Student: How can a small helical protein grip a site where greasy side chains lie among charged groups and exposed backbone, all of which must give up water when covered? The target is phosphopantetheine adenylyltransferase from the Terrabacteria group, and the binder is a 72-residue minibinder.

Target sequence: MTERIALFPGSFDPFTKGHLDTVERASRLFDRVIIAVMTNAAKKPLFDGPTKVALIETVIADLDNVSVVAQPKTLTANFAQAVGARYLIRGIRNANDFEYERDIAALNQTQDAQLETVLLLAKQEFSFISSSMVKEIAAFGGQVDQLVPPAVAVALQEKLKHGRD

Starting binder: SEMEELKELLRELAREGDITEEEAERDIRKLEAGLNGSEEEKEEARKVIMMIQSLFPGDSVDEAEEYARRVV

This is the structural model for those sequences.
Amino acid sequence: MTERIALFPGSFDPFTKGHLDTVERASRLFDRVIIAVMTNAAKKPLFDGPTKVALIETVIADLDNVSVVAQPKTLTANFAQAVGARYLIRGIRNANDFEYERDIAALNQTQDAQLETVLLLAKQEFSFISSSMVKEIAAFGGQVDQLVPPAVAVALQEKLKHGRD
Amino acid sequence: SEMEELKELLRELAREGDITEEEAERDIRKLEAGLNGSEEEKEEARKVIMMIQSLFPGDSVDEAEEYARRVV
Repeated sequence: MTERIALFPGSFDPFTKGHLDTVERASRLFDRVIIAVMTNAAKKPLFDGPTKVALIETVIADLDNVSVVAQPKTLTANFAQAVGARYLIRGIRNANDFEYERDIAALNQTQDAQLETVLLLAKQEFSFISSSMVKEIAAFGGQVDQLVPPAVAVALQEKLKHGRD
Repeated sequence: SEMEELKELLRELAREGDITEEEAERDIRKLEAGLNGSEEEKEEARKVIMMIQSLFPGDSVDEAEEYARRVV
């Protein structure tokens, strides 16, 4: 029996309903899905790594074959190999996303020829959601309930009451 | 700073054997040259930043490009 493990890497700052839709669909395509949270120290994140992992754990609690881990400072292709994942899952919303993800897939394959990238087309209702847009809407006091899972919406409100000055 | 974190990431990649020490040093010099450099030097630095981001997960191409322009 060959177990099909997929890695879903991202900064997830924050995790959105678009990300959740991708994970839910991936969970029906693969035996296991591992969400890899990369906290790139080169960018100041809204949420730290442990907070992002905890939020995502809450959001995916009902998905029996999905887990979340912090990805160490290593190439995504090397981390995929370390956890036994032969597939990378990424979502695309438009043609620009596709071109970017195609190039990333090619680079990852130079590091591991056995690593297959699977691109999932965002559903129409999620095609306009990005973590950057969520942060911007929240910063202006806008409602994000339709853009992010409830736990994430609560965390955003809490974070921004300290940073709205 | 974001620049210092990018340089440290390149050093860590070299320590883990993912890139050579020579590659890391070359890319670090390109990053440094872009900080107060000509537009050509900034373009080279942005290429290094985009390459780094393509080896690590991000949310979208728009965010990767925005980040690169903010750094240099």

Tutor: It has to match both shape and polarity. Every structure here, and every verdict on whether binding rises, falls or holds, is computed rather than measured. Each variant is made from the template, meaning the best design so far, and mutations are always in the binder.

Student: Glu5, in helix 1, rests against the target's Ala41 and Ala42. Is Glu5 to Phe predicted to strengthen binding?

Tutor: No, it is probably neutral, so the template stays. The ring lies against the target's Ala42 and Lys73, apparently trading one modest contact for another.

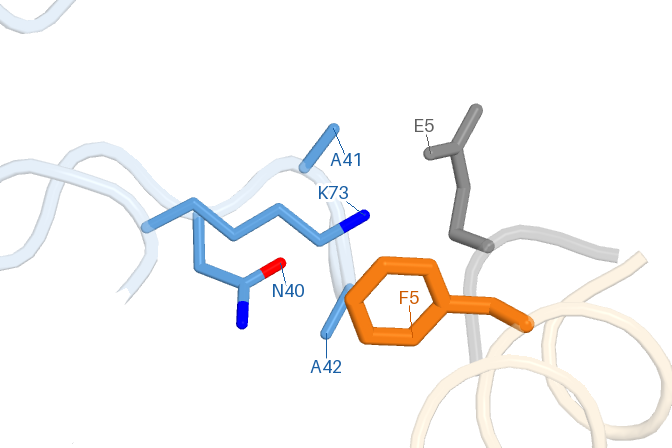
Glu5 to Phe near target Ala41, Ala42 and Lys73, with the old side chain gray, the new one orange and target residues blue. Each close-up shows one of several predicted models, with close polar atoms joined by dashes; the discussion ignores those that don't recur across predictions.

Student: Asp59, in the loop after helix 3, hydrogen-bonds to the target's Ser11. Say we engineer Asp59 to Thr into the binder. Gain, loss or no real change?

Tutor: A large predicted loss, so Asp stays. The variant cannot be placed reliably on the target, which leaves no contacts to interpret. The carboxylate may matter in this template.

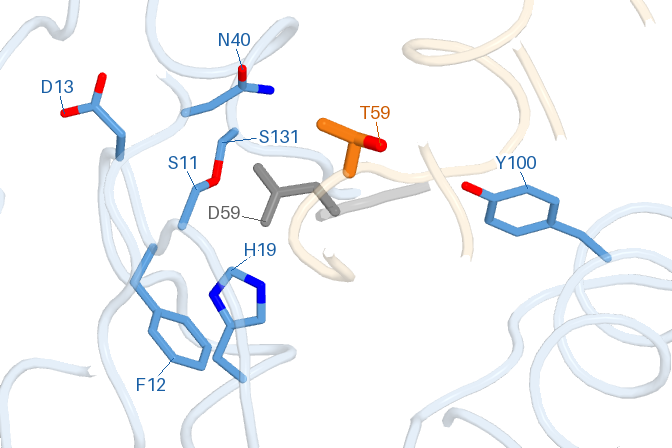
Asp59 to Thr, with target Ser11, Phe12 and Asp13.

Student: Ser60, in the same loop, only grazes the target's Arg93, Asp97 and Tyr100. If the template acquires Ser60 to Asp, which way does binding move?

Tutor: Probably nowhere; the prediction is flat and Ser remains. Asp forms a salt bridge with the target's Arg93, but the binder's Leu6 and Tyr67 lose touch with target Ala42, which may cancel the benefit.

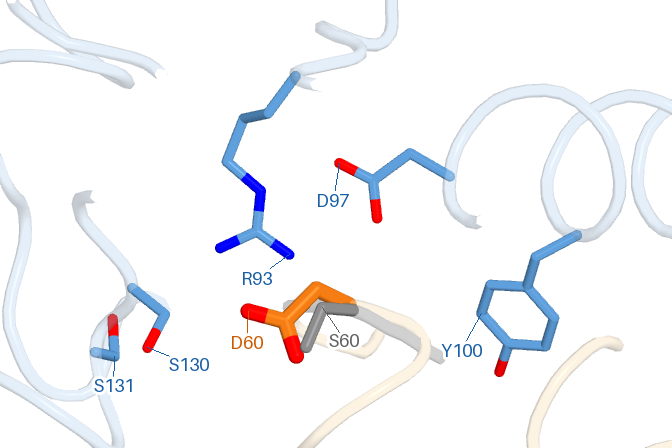
Ser60 to Asp, with target Arg93, Asp97 and Tyr100.

Student: Back at Asp59, with its hydrogen bond to target Ser11, is Asp59 to Leu likely to help?

Tutor: No, it is predicted to weaken binding and is dropped. Again no dependable bound arrangement emerges. Both Thr and Leu remove a negative charge, a possible common cause.

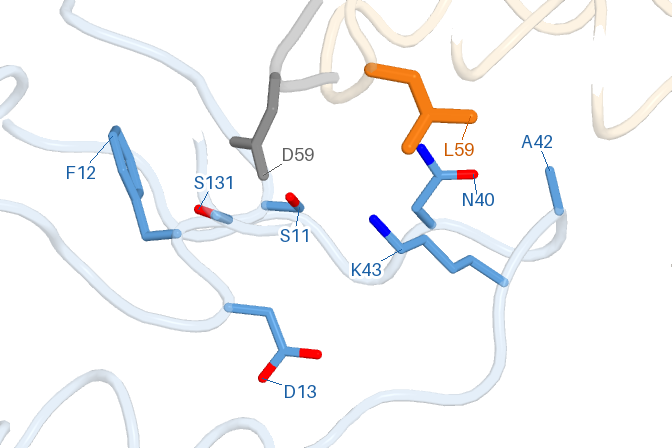
Asp59 to Leu, with target Ser11, Asn40 and Lys43.

Student: Ser54, in helix 3, touches the target's Ile104. Suppose we introduce Ser54 to Gly. Gain, loss or neither?

Tutor: A predicted gain, and this becomes the template. The backbones of binder Gly54 and Met50 now hydrogen-bond to the target's Tyr100, while binder Met51 and Leu55 reach target Leu107. Removing the side chain probably lets the helix settle closer, outweighing glycine's usual cost to helix stability.

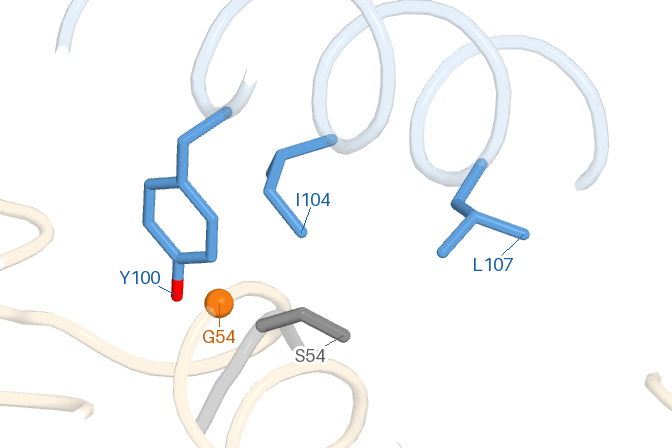
Ser54 to Gly, with target Tyr100, Ile104 and Leu107.

Student: Asp18, in the loop after helix 1, brushes the target's Leu75 and Gln111. With Asp18 to Val, where would binding go?

Tutor: Upward, by the prediction, and Val is carried forward. It nestles against the target's Leu107 and Gln111, and the binder's Glu16 gains contact with target Leu75 and a hydrogen bond to target Asn78. A small hydrophobic group plausibly suits these leucines better than a carboxylate, which is costly to strip of water.

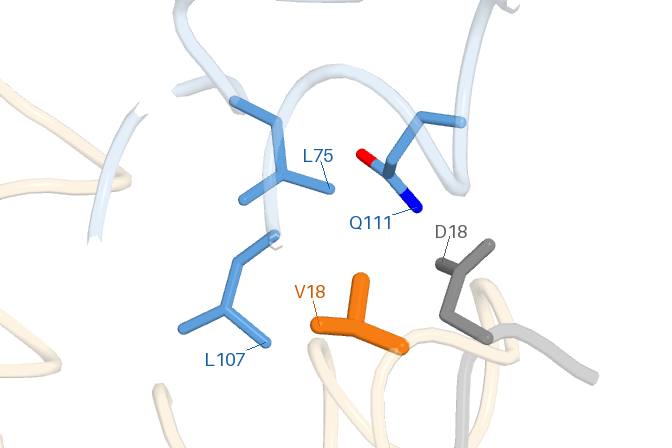
Asp18 to Val, with target Leu75, Leu107 and Gln111.

Student: Met50, in helix 3, leans on the target's Tyr100 besides bonding to it through the backbone. Is Met50 to Ser expected to strengthen binding?

Tutor: No, it is expected to weaken it, so Met stays. The backbone hydrogen bond survives, but the packing goes. Serine is presumably too short to cover the aromatic ring as methionine does.

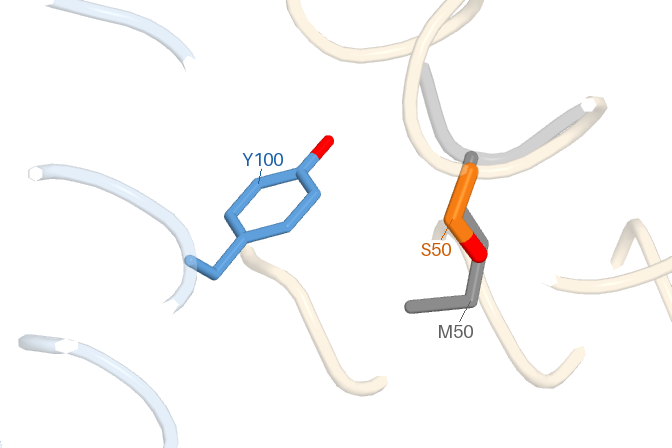
Met50 to Ser, with target Tyr100.

Student: Leu55, in helix 3, touches target Leu107 and shares a backbone-to-backbone hydrogen bond with target Thr76. Val61, in helix 4, meets target Asp97 and Tyr100. Say we combine Leu55 to Val with Val61 to Lys. Gain, loss or no real change?

Tutor: A computed gain, and both enter the template. Val55 keeps those partners and adds target Leu75, while Lys61 lies along target Asn96 and Tyr100. The binder's Glu66 also gains a salt bridge to target Lys135. Valine may fit more neatly between the leucines, and lysine may suit the acidic surroundings of target Asp97, but neither mutation can be credited alone.

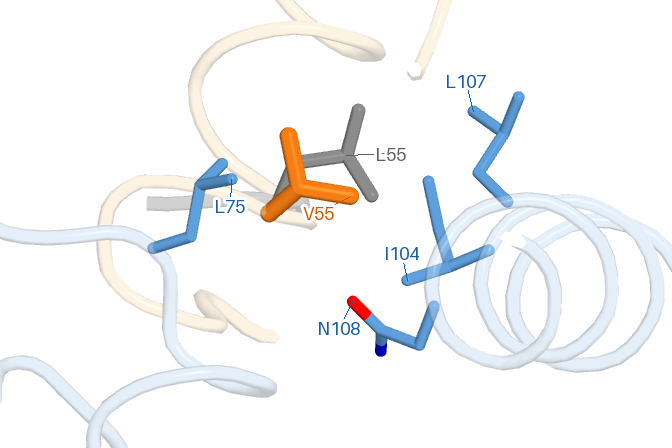
Leu55 to Val, with target Leu75, Ile104 and Leu107.

Student: Glu16, in helix 1, contacts target Leu75 and bonds through its backbone to target Gln111. Glu66, in helix 4, bonds to target Ser132 and pairs with target Lys135. If the template acquires Glu16 to Gln and Glu66 to Ala, which way does binding move?

Tutor: It is predicted to stay level, and neither is kept. Gln16 retains its contacts and adds a hydrogen bond to target Asn78, which Glu16 lacks in this template. Ala66 gives up both polar interactions. The effects may offset each other, or both may be small.

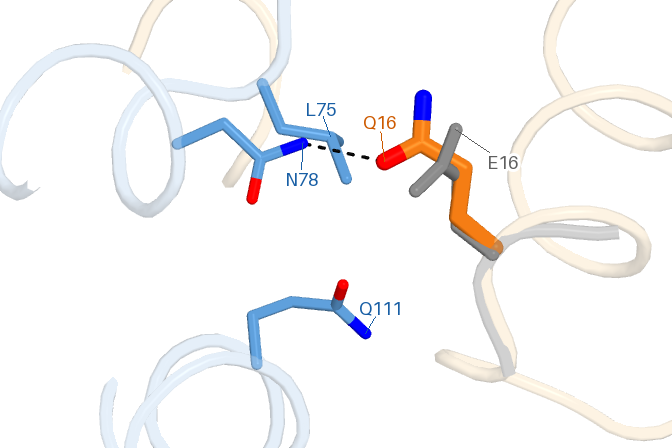
Glu16 to Gln, with target Leu75, Asn78 and Gln111.

Student: Gly58, in the loop after helix 3, uses its backbone to hydrogen-bond with the target's Thr76 and Arg90. Is Gly58 to Gln likely to be an improvement?

Tutor: No, modelled binding weakens, and Gly stays. Gln loses those bonds and merely skims the target's Gly10, Ser11 and Arg90. The loop probably needs glycine's small size or unusual backbone angles to present its peptide groups.

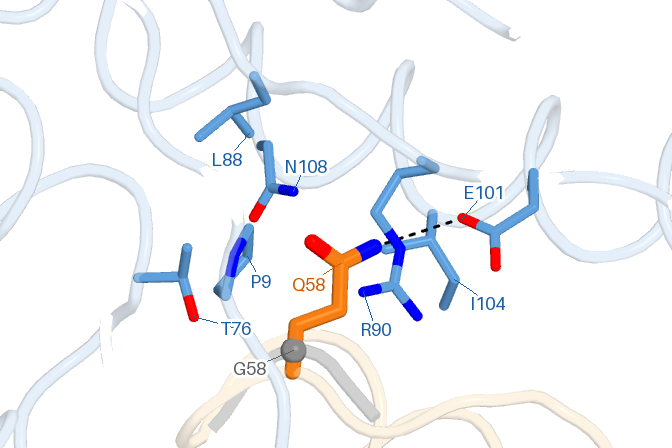
Gly58 to Gln, with target Pro9, Thr76 and Arg90.

Student: Leu9, in helix 1, hardly reaches the target's Lys73. Suppose we make Leu9 to Met. Gain, loss or neither?

Tutor: No real change is predicted, so Leu remains. Met is just as marginal beside target Lys73, suggesting that this position lies too near the rim for a similar side chain to matter.

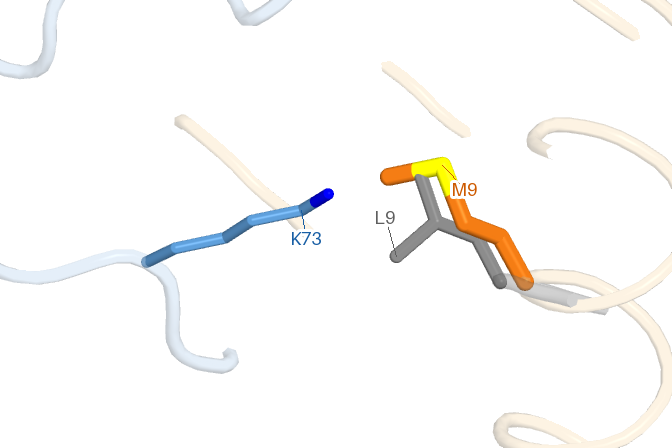
Leu9 to Met, with target Lys73.

Student: Take Gly58 again, with its backbone bonds to target Thr76 and Arg90. Where would Gly58 to Phe send binding?

Tutor: Steeply downward in the prediction, so the template stands. Phe meets target Asn40 and keeps the bond to Arg90, but binder Glu16, Val18 and Met50 lose interactions with target Gln111, Leu107 and Tyr100, respectively. Making room for the ring seems to shift the whole binder.

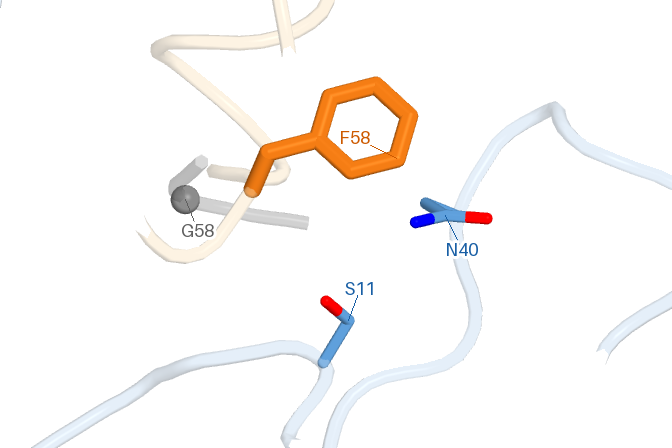
Gly58 to Phe, with the old binder laid onto the new pose beside target Ser11 and Asn40.

Student: Arg70, in helix 4, hydrogen-bonds to the backbone of the target's Lys43. Is Arg70 to Pro expected to tighten binding?

Tutor: No, it is expected to loosen it, and Arg stays. Pro makes no lasting contact with the target, and a salt bridge between binder Asp59 and target Lys43 also disappears. Proline lacks a backbone amide hydrogen, so it may also disturb the end of the helix.

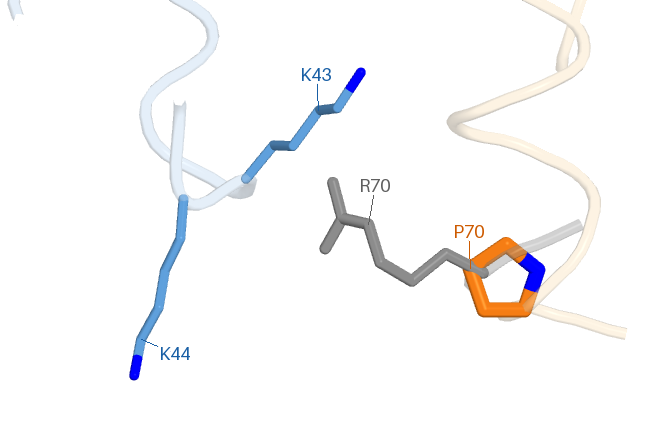
Arg70 to Pro, with target Lys43 and Lys44.

Student: Pro57, at the end of helix 3, sits against target Met38 and makes a backbone hydrogen bond to target Thr76. Say we engineer in Pro57 to Phe. Gain, loss or no real change?

Tutor: A predicted gain, and Phe joins the template. It contacts the target's Met38 and Asn40. Binder Val55 reaches target Ile104, and binder Asp59 and Ala64 engage target Tyr100, although some polar links go, including the salt bridge to target Lys135. An aromatic ring is a good partner for methionine, and better packing probably outweighs those losses.

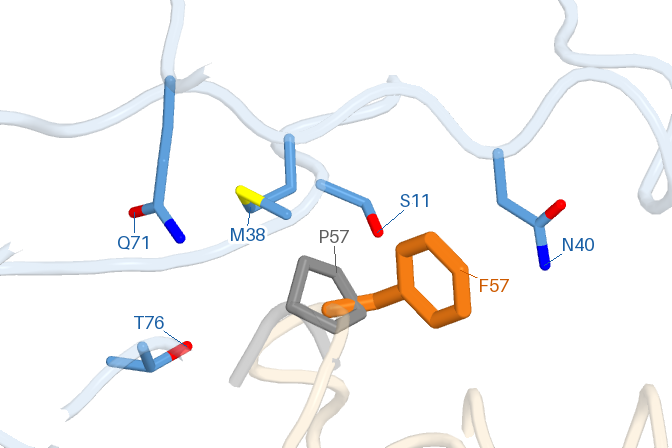
Pro57 to Phe, with target Met38, Asn40 and Thr76.

Student: Leu9 still only grazes target Lys73, while Glu16 now engages target Leu75, Asn78 and Gln111. If the template acquires Leu9 to Glu and Glu16 to Lys, which way does binding move?

Tutor: Nowhere much, as computed, and neither is adopted. Glu9 forms a salt bridge with target Lys73, and Lys16 keeps the same partners despite the reversed charge. An ion pair at the rim may earn little in competition with water, and position 16 appears to accept various long polar side chains.

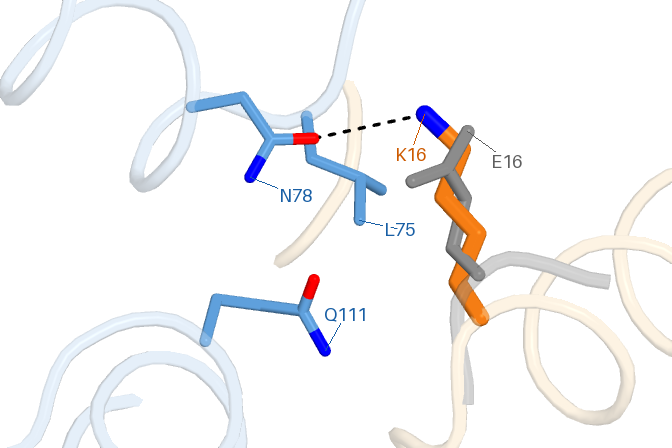
Glu16 to Lys, with target Leu75, Asn78 and Gln111.

Student: Gln53, in helix 3, lightly touches target Asn40, Lys43 and Tyr100. Asp59 now bonds to target Ser11, pairs with target Lys43 and reaches target Arg90 and Tyr100 through its backbone. Is Gln53 to Glu together with Asp59 to Leu likely to help?

Tutor: No, the pair is predicted to be neutral, and the template is unchanged. Glu53 takes over the salt bridge, while Leu59 keeps the backbone bonds and fits against target Gly10, Ser11 and Met38. Leu59 alone fares worse in the starting design, so the relocated charge may compensate here. The template differs too, however, which leaves the cause uncertain.

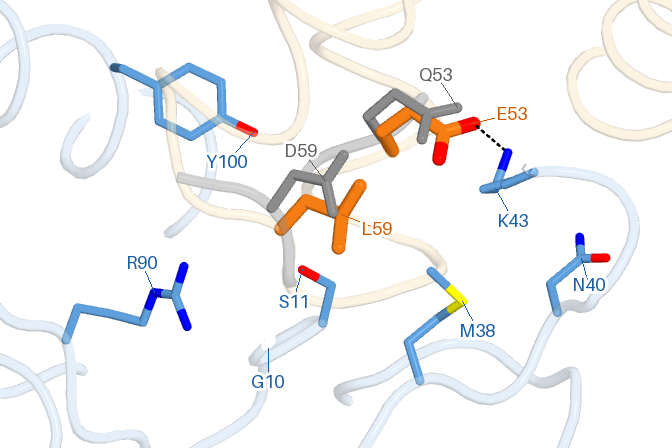
Asp59 to Leu and Gln53 to Glu, with target Ser11, Met38, Lys43 and Tyr100.

Student: Gly54 makes a backbone hydrogen bond to the target's Tyr100. Suppose we introduce Gly54 to Asn. Gain, loss or neither?

Tutor: A predicted loss, so Gly stays. Asn touches target Tyr100 and Ile104 and hydrogen-bonds to target Glu101, yet binder Val55 comes away from target Ile104 and Leu107. As with serine, a side chain here probably props the helix off the hydrophobic surface.

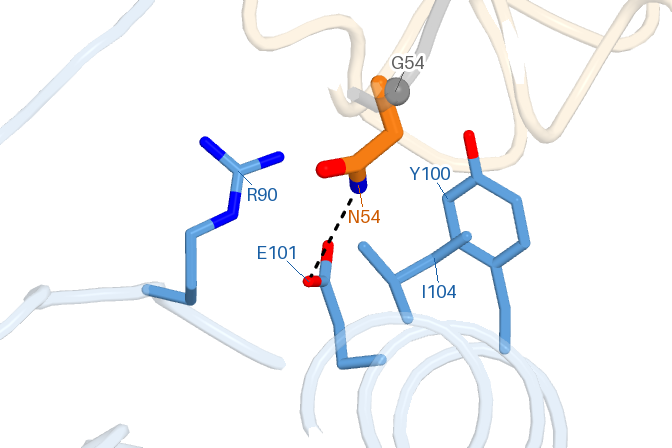
Gly54 to Asn, with target Tyr100, Glu101 and Ile104.

Student: Which design comes out best overall?

Tutor: The one carrying Asp18 to Val, Ser54 to Gly, Leu55 to Val, Pro57 to Phe and Val61 to Lys. It is predicted to bind far better than the start, and its interface is modelled with confidence.

Its sequence: SEMEELKELLRELAREGVITEEEAERDIRKLEAGLNGSEEEKEEARKVIMMIQGVFFGDSKDEAEEYARRVV

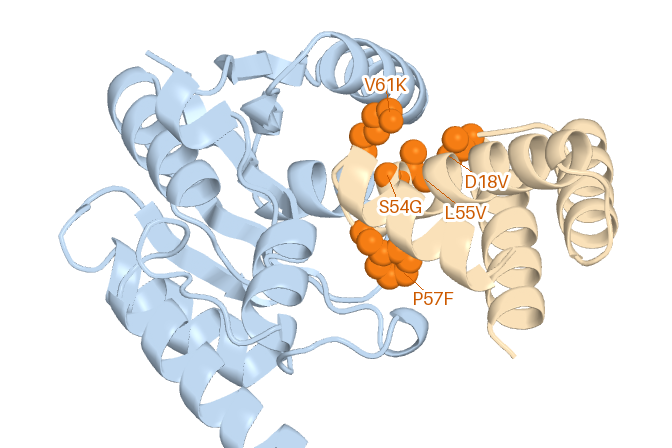
The whole final complex, with the target pale blue, the binder pale orange and side chains that differ from the start as orange spheres.

Student: So what does this target want from a binder?

Tutor: The predictions favor an interface built around helix 3 and the loop after it, with hydrophobic side chains on the target's greasy patches. Binder Val18, Met51 and Val55 gather around target Leu107, binder Phe56 covers target Thr74 and Leu75, and binder Phe57 meets target Met38. The target's Tyr100 takes both backbone hydrogen bonds and packing from the long side chains of binder Met50 and Lys61.

They also favor glycine at binder positions 54 and 58, where the backbone does the bonding. Near target Lys43 they favor binder Arg70 and apparently an acidic residue, supplied by position 59 or perhaps 53. Binder positions 5, 9, 16, 60 and 66 tolerate the substitutions considered, and variants with extra salt bridges at the rim show no predicted gain.

The changes to avoid are adding a side chain at 54 or 58, cutting Met50 down to serine, putting proline at 70, and removing the charge at 59 without a nearby replacement.